How does a small helical protein hold on to a surface where oily side chains lie among charged ones? It has to cover the nonpolar patches without stranding a charge away from water. The target here is a Gammaproteobacteria protein containing a calcium/calmodulin-dependent protein kinase II association domain, and the binder is a 91-residue minibinder. All the structures and changes in binding described here are predictions, not measurements.

Target sequence: MTPENVIEKWADYFNAGDLEGITSLYHRDSTLLPTFLPKLLSSKEQISGYFVAAIEGKASIEVNVGQSIKKVISEDAYLMTGSYVFCLPSKGEEKYESWYSFLIDLSVDSPIRHHHSSRVPFDFDLSH

Starting binder: MSPEEIAAEREALFRALWQAAEAYMADPTPENMARVKRRMREAAAFFEENYSEEKYRLLLEAEDRLLYLLENGAPAFKVMEVRQYMYVSLQ

Here is the predicted structure of the unmutated complex.
Amino acid sequence: MTPENVIEKWADYFNAGDLEGITSLYHRDSTLLPTFLPKLLSSKEQISGYFVAAIEGKASIEVNVGQSIKKVISEDAYLMTGSYVFCLPSKGEEKYESWYSFLIDLSVDSPIRHHHSSRVPFDFDLSH
Amino acid sequence: MSPEEIAAEREALFRALWQAAEAYMADPTPENMARVKRRMREAAAFFEENYSEEKYRLLLEAEDRLLYLLENGAPAFKVMEVRQYMYVSLQ
Repeated sequence: MTPENVIEKWADYFNAGDLEGITSLYHRDSTLLPTFLPKLLSSKEQISGYFVAAIEGKASIEVNVGQSIKKVISEDAYLMTGSYVFCLPSKGEEKYESWYSFLIDLSVDSPIRHHHSSRVPFDFDLSH
Repeated sequence: MSPEEIAAEREALFRALWQAAEAYMADPTPENMARVKRRMREAAAFFEENYSEEKYRLLLEAEDRLLYLLENGAPAFKVMEVRQYMYVSLQ
């Protein structure tokens, strides 16, 4: 399994609403800094609750893992960085580009050790 | 009620509330707002009966925040933040 495949599985599980699948990717000691809650999540219960709410709210994700920047941390550990787009239903659909970092450890079955997701700042305009 | 039965009922009440909130966001009629408020009262009554005073107070604050956001047509991410708070912090 590659670090790219971990992120692809994450996105597939998220978009399928597969709570068991997506939470199975997170290590028992993992941490998550999530896009839509100003709280560091540090337990499987907290991480599961976050994904229950997102899945019930019909959130989805658009990601191109080929554009991720991969940094080798150790033999089986990688830091993957990039951006993806959360899609939240409303009257239509609202899209929120967000930055991600995944610390991935391929030596264990639940490879996500840390996940940071935050919205890209909007209204960034150098031209005035 | 057992702890498992309490958790299951909380989950059902939250699901019903959030289904009503979604219906209001899709079609903001007075009738759909009335359904949101009814589900809020049902969840609040359950928390008053089965949770600590602190948890009950926190639920009421989250519902007030949700009501404000819905009434002002807030962006979906702000509504999702309240949903996340309820599911992560009020279980």

The binder lays helix 4 across the target's Phe36, Leu37 and the helix running through Tyr50 and Ala53, while helix 1 reaches the target's Glu56. Every replacement is made in the binder, starting from the best design so far.

## Variant 1: Ala26, Ala76, Met80, Glu81

The first variant combines p.Ala26Asp, p.Ala76Arg, p.Met80Tyr and p.Glu81Phe. Ala26, on helix 1, has no steady contact. On helix 4, Ala76 touches the target's Leu88 and Glu94, Met80 its Phe36, Ala54 and Leu88, and Glu81 its Phe36.

The predicted call: far worse. The binder has no reliable placement. Three larger side chains may crowd the interface, though none can be singled out.

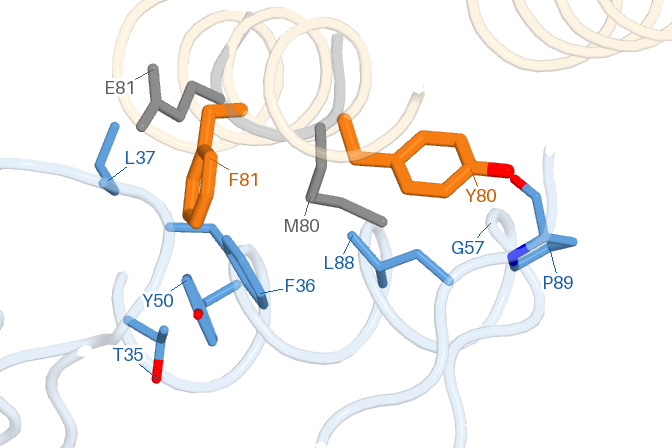
p.Met80Tyr and p.Glu81Phe overlaid on the earlier pose near target Phe36 and Leu88, with old side chains gray, new ones orange and target residues blue. The close-ups each come from a single predicted structure, whose polar contacts are dashed; the text follows the consensus of the predictions, so the two can differ.

## Variant 2: Tyr87

p.Tyr87His changes a helix 4 residue that rests on the target's Val52, Ala53 and Glu56, hydrogen-bonding to the last.

Put simply, the binder is predicted to stick less tightly. Histidine touches only Ala53, so in this setting the shorter ring probably gives up useful reach.

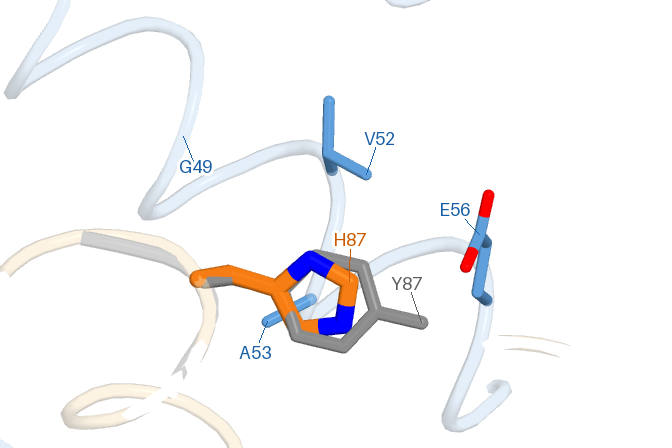
p.Tyr87His beside target Val52, Ala53 and Glu56.

## Variant 3: Glu11

p.Glu11Leu removes a charge from helix 1, at a position with no lasting target contact.

Of the two designs, the better predicted binder is the variant, which is carried forward. Leucine makes no steady contact either. Arg15 now lies against the target's Glu56 and Arg83 against its Gly57, while Tyr87 keeps only its hydrogen bond to Glu56. The benefit is presumably indirect, perhaps from steadier helices.

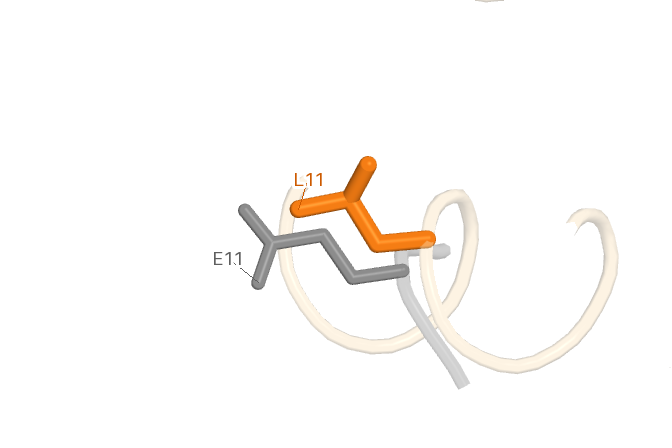
p.Glu11Leu, with no target residue close enough to draw.

## Variant 4: Arg15, Met80, Val88

Next come p.Arg15Lys, p.Met80Ser and p.Val88Tyr. Arg15 forms a salt bridge with the target's Glu56, and Met80 covers its Phe36 and Leu88. Val88, late in helix 4, nestles among the target's Leu37, Lys39, Gln46, Gly49 and Tyr50.

With these replacements, predicted association deteriorates sharply, and no convincing pose emerges. Serine may leave a hydrophobic patch bare, while tyrosine may overfill valine's niche.

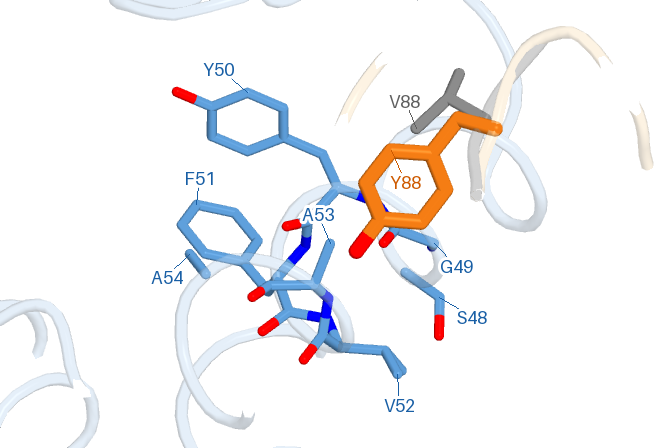
p.Val88Tyr overlaid on the earlier pose near target Gly49, Tyr50 and Ala53.

## Variant 5: Arg15, Phe77, Tyr85, Val88

This variant carries p.Arg15Leu, p.Phe77Leu, p.Tyr85Val and p.Val88Ala. Arg15 pairs with the target's Glu56. Along helix 4, Phe77 meets the target's Phe36, Tyr96 and Arg119, Tyr85 grazes its Leu37, and Val88 sits over its Gly49.

Swapped into the best design so far, the set greatly impairs predicted binding. The complex is too uncertain to read, but shrinking several side chains while removing a salt bridge plausibly leaves too little grip.

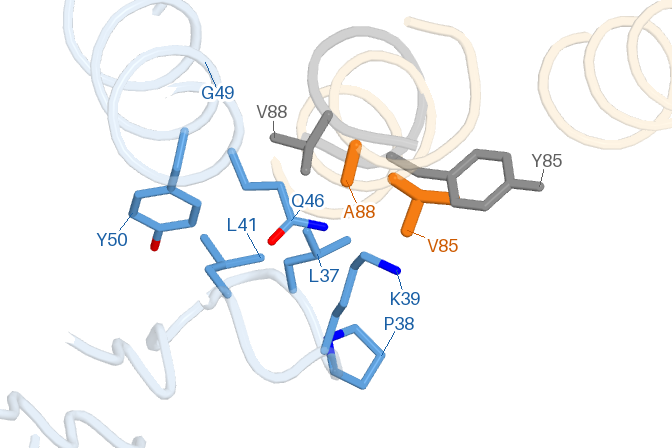
p.Val88Ala and p.Tyr85Val overlaid on the earlier pose near target Leu37, Lys39 and Tyr50.

## Variant 6: Arg15, Pro28, Val88

Here p.Arg15His and p.Val88Met alter the salt bridge to the target's Glu56 and the niche by its Tyr50. p.Pro28Trp changes a loop residue with no steady contact.

The computed verdict: far worse, with no dependable binding position. Histidine is short and mostly uncharged, and methionine is longer than valine; either could contribute, as could the altered loop.

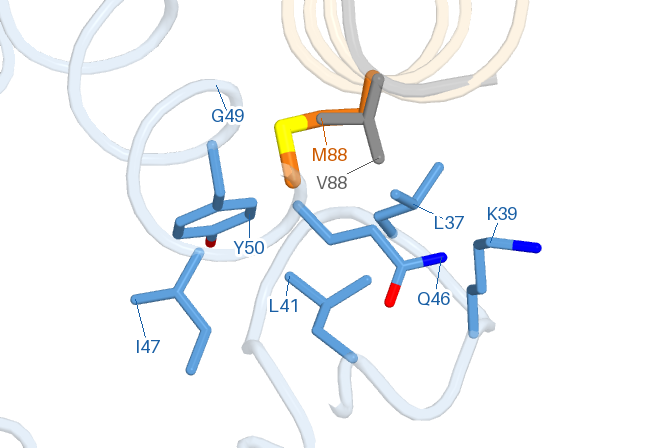
p.Val88Met overlaid on the earlier pose near target Leu37, Leu41 and Tyr50.

## Variant 7: Ala7, Trp18, Gln84, Tyr87

p.Ala7Ser and p.Trp18Phe change helix 1 residues without steady contacts, alongside p.Gln84Met and p.Tyr87His on helix 4. Gln84 touches the target's Phe36, Leu37 and Tyr50, hydrogen-bonding to the Tyr50 backbone. Tyr87 lies on the target's Val52 and Ala53 and bonds to its Glu56.

In short, this binder is expected to stick more tightly, and all four replacements stay. Met84 gives up the hydrogen bond but extends its contacts to the target's Ala53 and Ala54, a nonpolar surface that should suit it. His87 touches the target's Gly49, Val52 and Ala53, and binder Gln91 gains a bond to the target's Glu45 backbone.

Since p.Tyr87His alone was unfavorable, its neighbors may accommodate it or outweigh its cost. Met84 is an appealing explanation, but is not tested alone.

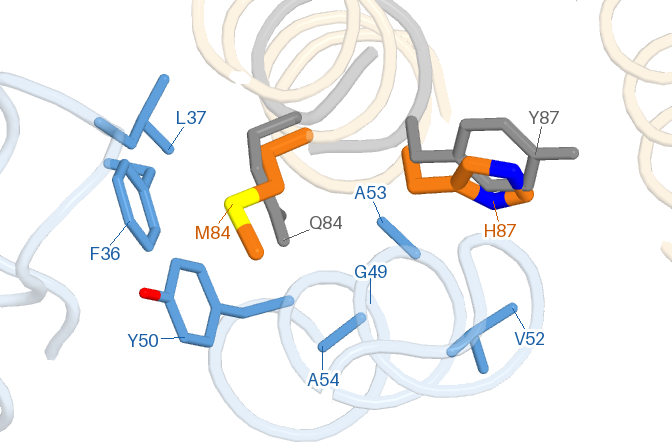
p.Gln84Met and p.Tyr87His against target Phe36, Tyr50, Ala53 and Ala54.

## Variant 8: Arg15, Ala76, Met84

The replacements are p.Arg15Phe, p.Ala76Gln and p.Met84Tyr. Arg15 pairs with the target's Glu56, Ala76 makes a backbone hydrogen bond to its Glu94, and Met84 covers the patch around its Phe36 and Tyr50.

Between the two, the best design so far is by far the better predicted binder. Yet Tyr84 keeps methionine's partners, Gln76 adds a bond to the target's Pro89 backbone, and Arg83 takes over the Glu56 salt bridge that Phe15 cannot make. These contacts do not explain such a drop.

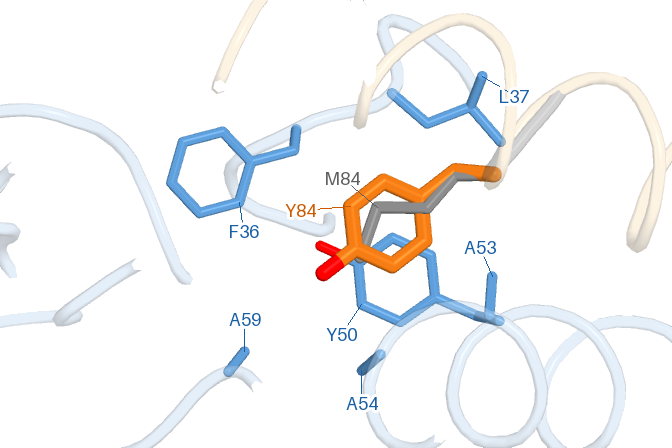
p.Met84Tyr among target Phe36, Leu37, Tyr50 and Ala54.

## Variant 9: Arg15, Met80, Arg83, His87

This set is p.Arg15Lys, p.Met80Leu, p.Arg83Ile and p.His87Asn. The old residues follow the target's helix: His87 by Val52, Arg83 on Ala53 and Gly57, Arg15 at Glu56, and Met80 between Ala54 and Leu88.

With these changes, modelled association falls away steeply, and the pose is uncertain. Branched side chains at 80 and 83 may follow this surface less well than long, flexible ones.

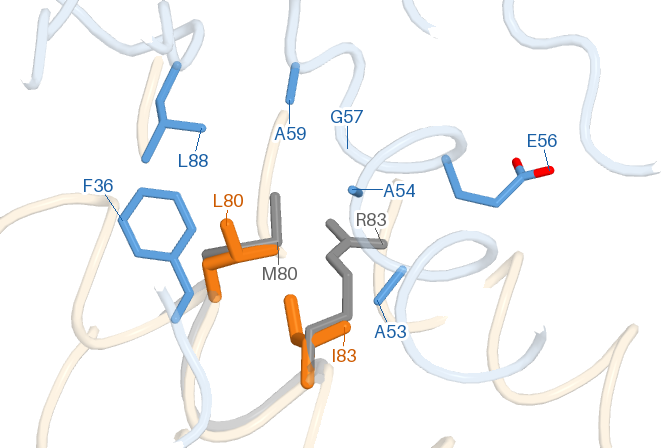
p.Met80Leu and p.Arg83Ile near target Phe36, Ala53, Gly57 and Leu88.

## Variant 10: Pro75, Met80, Gln91

p.Pro75Ile and p.Gln91Asn flank helix 4, with p.Met80Arg between them. Pro75 brushes the target's Glu94 and Tyr96, Gln91 bonds to its Glu45 backbone, and Met80 contacts its Phe36, Ala54, Gly57 and Leu88.

Introduced together, they severely weaken predicted binding and leave no trustworthy pose. Putting a charge into Met80's nonpolar surroundings is one likely cost.

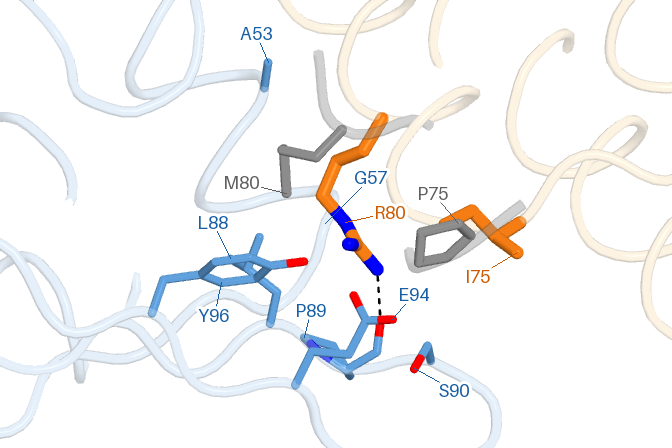
p.Met80Arg and p.Pro75Ile near target Leu88, Glu94 and Tyr96.

## Variant 11: Glu22, Phe77, Arg83

Now p.Glu22Val joins p.Phe77Trp and p.Arg83Val. Glu22, on helix 1, skims the target's Glu56 and Gly57. Phe77 lies against the target's Phe36 and Tyr96, and Arg83 against its Ala53 and Gly57.

The predicted call: much worse. Trp77 keeps both aromatic partners but loses a backbone bond to the target's Glu94. Val22 makes no steady contact, Val83 hardly reaches Ala53, and Met80 leaves the target's Gly57 and Leu88. Helix 4 may be seated less well.

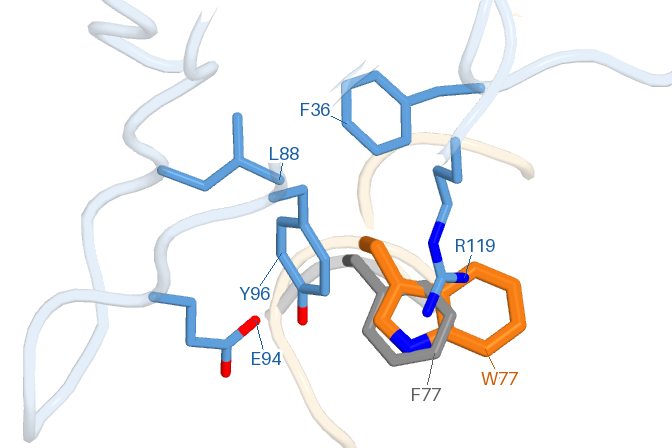
p.Phe77Trp beside target Phe36, Tyr96 and Arg119.

## Variant 12: Met80, Met84, Val88, Ser89

p.Met80Gln, p.Met84Val, p.Val88Tyr and p.Ser89Tyr all fall on helix 4. The methionines share the target's Phe36 and Ala54, Val88 sits over its Gly49, and Ser89 just reaches its Lys39.

Put plainly, the binder is predicted to stick far less tightly. Gln80 bonds to the target's Ala54 backbone and Tyr89 touches its Leu37, but Val84 loses Ala54 and Tyr88 loses Gln46. The new contacts probably cannot make up for a poorer nonpolar fit.

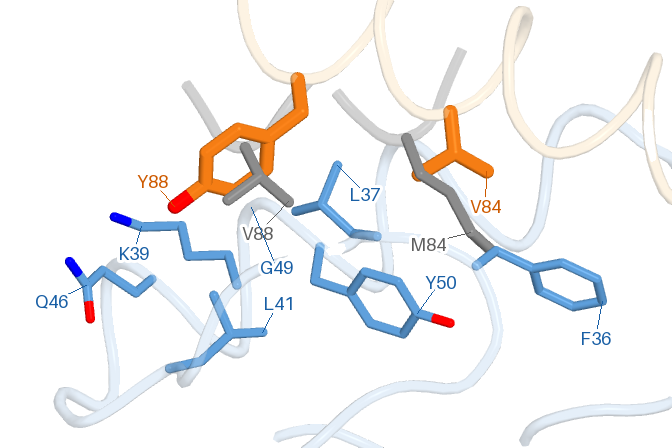
p.Val88Tyr and p.Met84Val near target Phe36, Leu37, Gly49 and Tyr50.

## Variant 13: Ala26, Phe77, Lys78

Here the replacements are p.Ala26Glu, p.Phe77Arg and p.Lys78Glu. Ala26 grazes the target's Lys91, Phe77 rests on its Phe36 and Tyr96, and Lys78, on helix 4, has no steady contact.

Of the two, the variant is the better predicted binder, and it becomes the best design so far. Glu26 makes a backbone hydrogen bond with the target's Lys91, while Glu78 finds no steady partner. Arg77 keeps both aromatic contacts and the backbone bond to the target's Glu94, despite the like charge of the target's Arg119 nearby. Arginine can lie flat against rings, which may help, but the credit belongs to the trio.

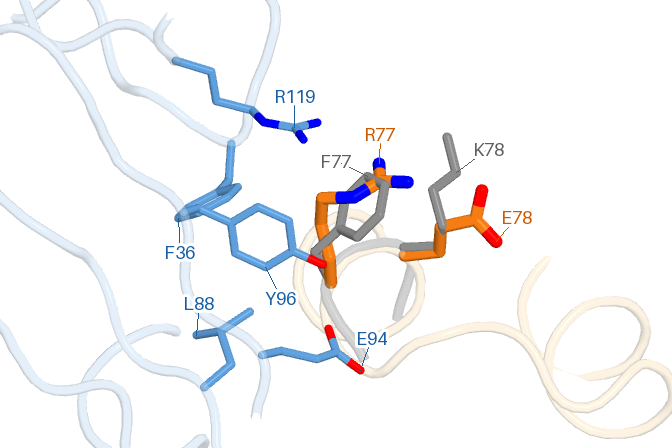
p.Phe77Arg and p.Lys78Glu near target Phe36, Glu94, Tyr96 and Arg119.

## Variant 14: Glu26, Arg83, Ser89

p.Glu26Arg, p.Arg83Gln and p.Ser89Asn change residues that respectively bond to the target's Lys91, rest on its Ala53 and skim its Lys39.

With them, predicted association deteriorates. Gln83 and Asn89 gain hydrogen bonds to the target's Glu56 and Lys39, but Arg26 loses the Lys91 bond, and Met80 shifts from the target's Ala54 and Gly57 to its Phe36. Those losses may outweigh polar bonds that must compete with water.

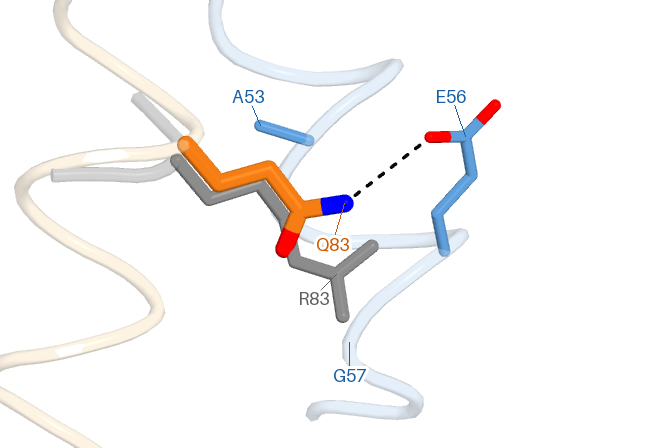
p.Arg83Gln beside target Ala53, Glu56 and Gly57.

## Variant 15: Arg15, Glu22, Pro75

This variant has p.Arg15Gln, p.Glu22Ile and p.Pro75Asp. Arg15 pairs with the target's Glu56, which Glu22 only brushes, and Pro75 lightly touches its Glu94 and Tyr96.

Swapped in, these replacements impair computed binding. Gln15 still touches Glu56, Arg83 supplies the salt bridge, and Ile22 has no steady contact. Asp75 sits against the target's Glu94, so repulsion between acids is a plausible cause.

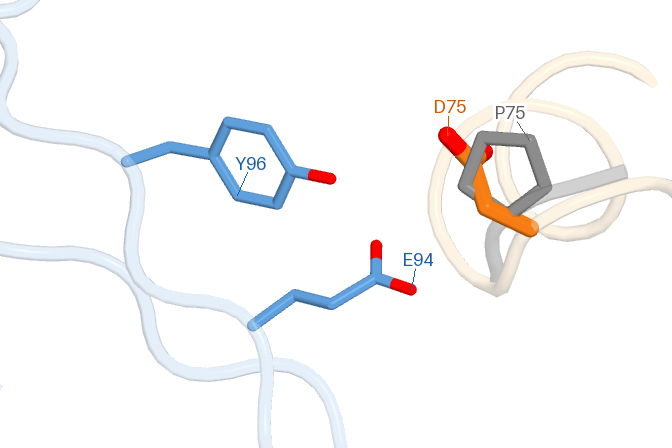
p.Pro75Asp next to target Glu94 and Tyr96.

## Variant 16: Glu22, Arg83, Met84, Tyr85

The set comprises p.Glu22Asp, p.Arg83Glu, p.Met84Arg and p.Tyr85Ile. Glu22 and Tyr85 skim the target's Glu56 and Leu37 respectively. Arg83 touches the target's Ala53, and Met84 its Phe36, Tyr50, Ala53 and Ala54.

The modelled verdict: far worse, without a credible pose. Arg84 would bring charge onto a hydrophobic patch, and Glu83 an acid near the target's Glu56; both could be costly.

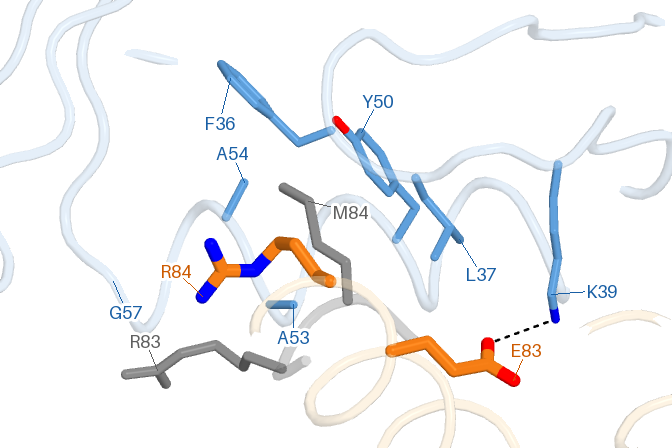
p.Met84Arg and p.Arg83Glu near target Phe36, Tyr50, Ala53 and Ala54.

## Variant 17: Val88

p.Val88Ile adds one carbon to the side chain enclosed by the target's Leu37, Lys39, Gln46, Gly49 and Tyr50.

Put simply, the binder is expected to hold less tightly. Isoleucine keeps every partner and also reaches the target's Leu41, so lost contacts are not the explanation. The niche may simply fit valine best, consistent with the poor showing of variants carrying alanine, methionine or tyrosine here.

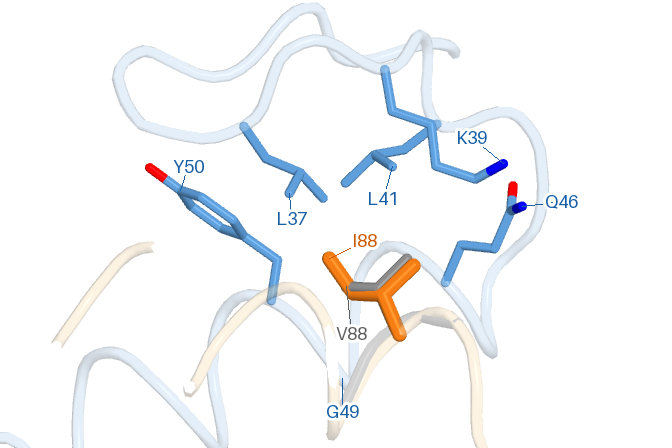
p.Val88Ile among target Leu37, Leu41, Gly49 and Tyr50.

## Variant 18: Glu22, Pro28, Arg83, Ser89

Next are p.Glu22Arg, p.Pro28Arg, p.Arg83Tyr and p.Ser89Gly. Arg83 rests on the target's Ala53. Glu22, Pro28 and Ser89 only graze the target, at Glu56, Lys91 and Lys39 respectively.

Of the two, the best design so far is predicted to bind much better. Tyr83 spreads onto the target's Glu56 and Gly57, but Arg22 meets the like charge of its Lys58, and Glu26 loses its bond to Lys91. Arg28 and Gly89 make no steady contact. Repulsion and a glycine-loosened helix may both contribute.

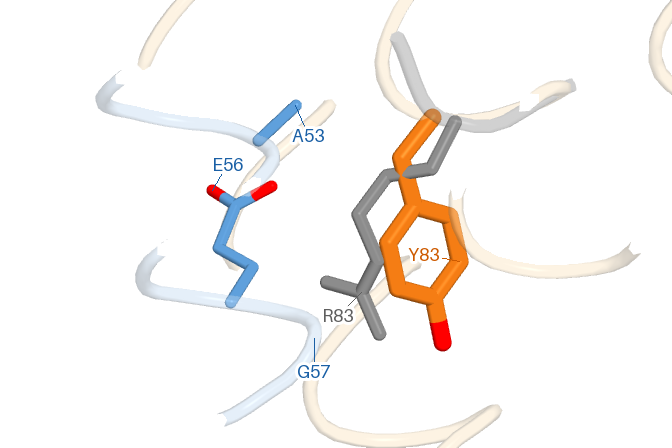
p.Arg83Tyr against target Ala53, Glu56 and Gly57.

## Variant 19: Arg15

p.Arg15Lys keeps a positive charge at the position that forms a salt bridge with the target's Glu56.

With this replacement, predicted association seems to hold, and the best design so far stays unchanged. Lys15 touches Glu56 without the salt bridge, which passes to Arg83, while His87 adds a hydrogen bond to Glu56. These neighbors probably compensate, which suggests that lysine was not the main problem in variants 4 and 9.

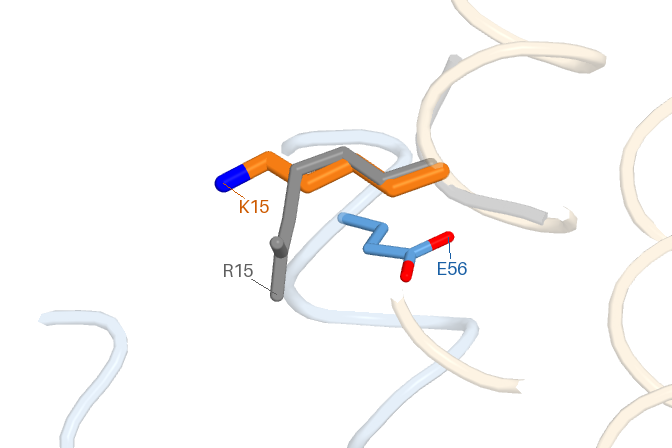
p.Arg15Lys beside target Glu56.

## What this target wants

The best design overall is variant 13, with a confidently modelled interface and far better predicted binding than the start. It carries p.Ala7Ser, p.Glu11Leu, p.Trp18Phe, p.Ala26Glu, p.Phe77Arg, p.Lys78Glu, p.Gln84Met and p.Tyr87His.

Final binder: MSPEEISAERLALFRALFQAAEAYMEDPTPENMARVKRRMREAAAFFEENYSEEKYRLLLEAEDRLLYLLENGAPAREVMEVRMYMHVSLQ

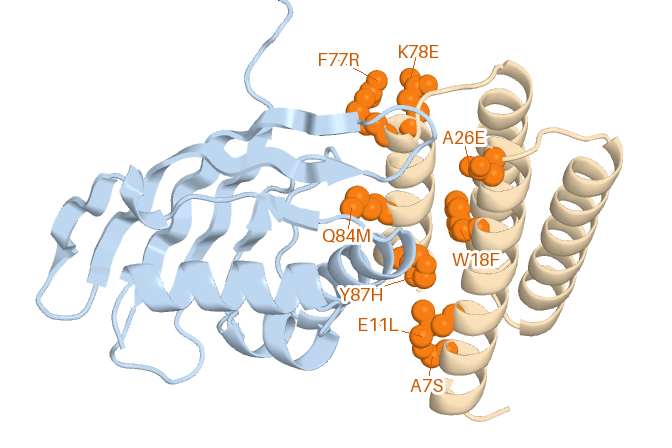
The whole final complex, with the target pale blue, the binder pale orange and side chains that differ from the start as orange spheres.

The predictions favor a closely fitted, nonpolar middle on binder helix 4. That means flexible methionines at 80 and 84, covering the target's Phe36, Tyr50, Ala54 and Leu88 between them, and a compact valine at 88 over the target's Gly49. Only the valine is tested alone, although every variant replacing either methionine fares far worse.

Around that middle, they favor polar side chains: Arg77 against the target's Phe36 and Tyr96, Glu26 by its Lys91, and a positive charge from position 15 or 83 for its Glu56. His87 is supported only together with the replacements that accompany it. Leucine at 11 helps predicted binding without steadily touching the target.

The predictions argue against extra bulk at 88 and, less directly, against charge at 80 or 84, acids near the target's Glu56 or Glu94, and a positive charge near its Lys58. On this surface, an added contact often accompanies weaker predicted binding, so fit appears to matter more than reach.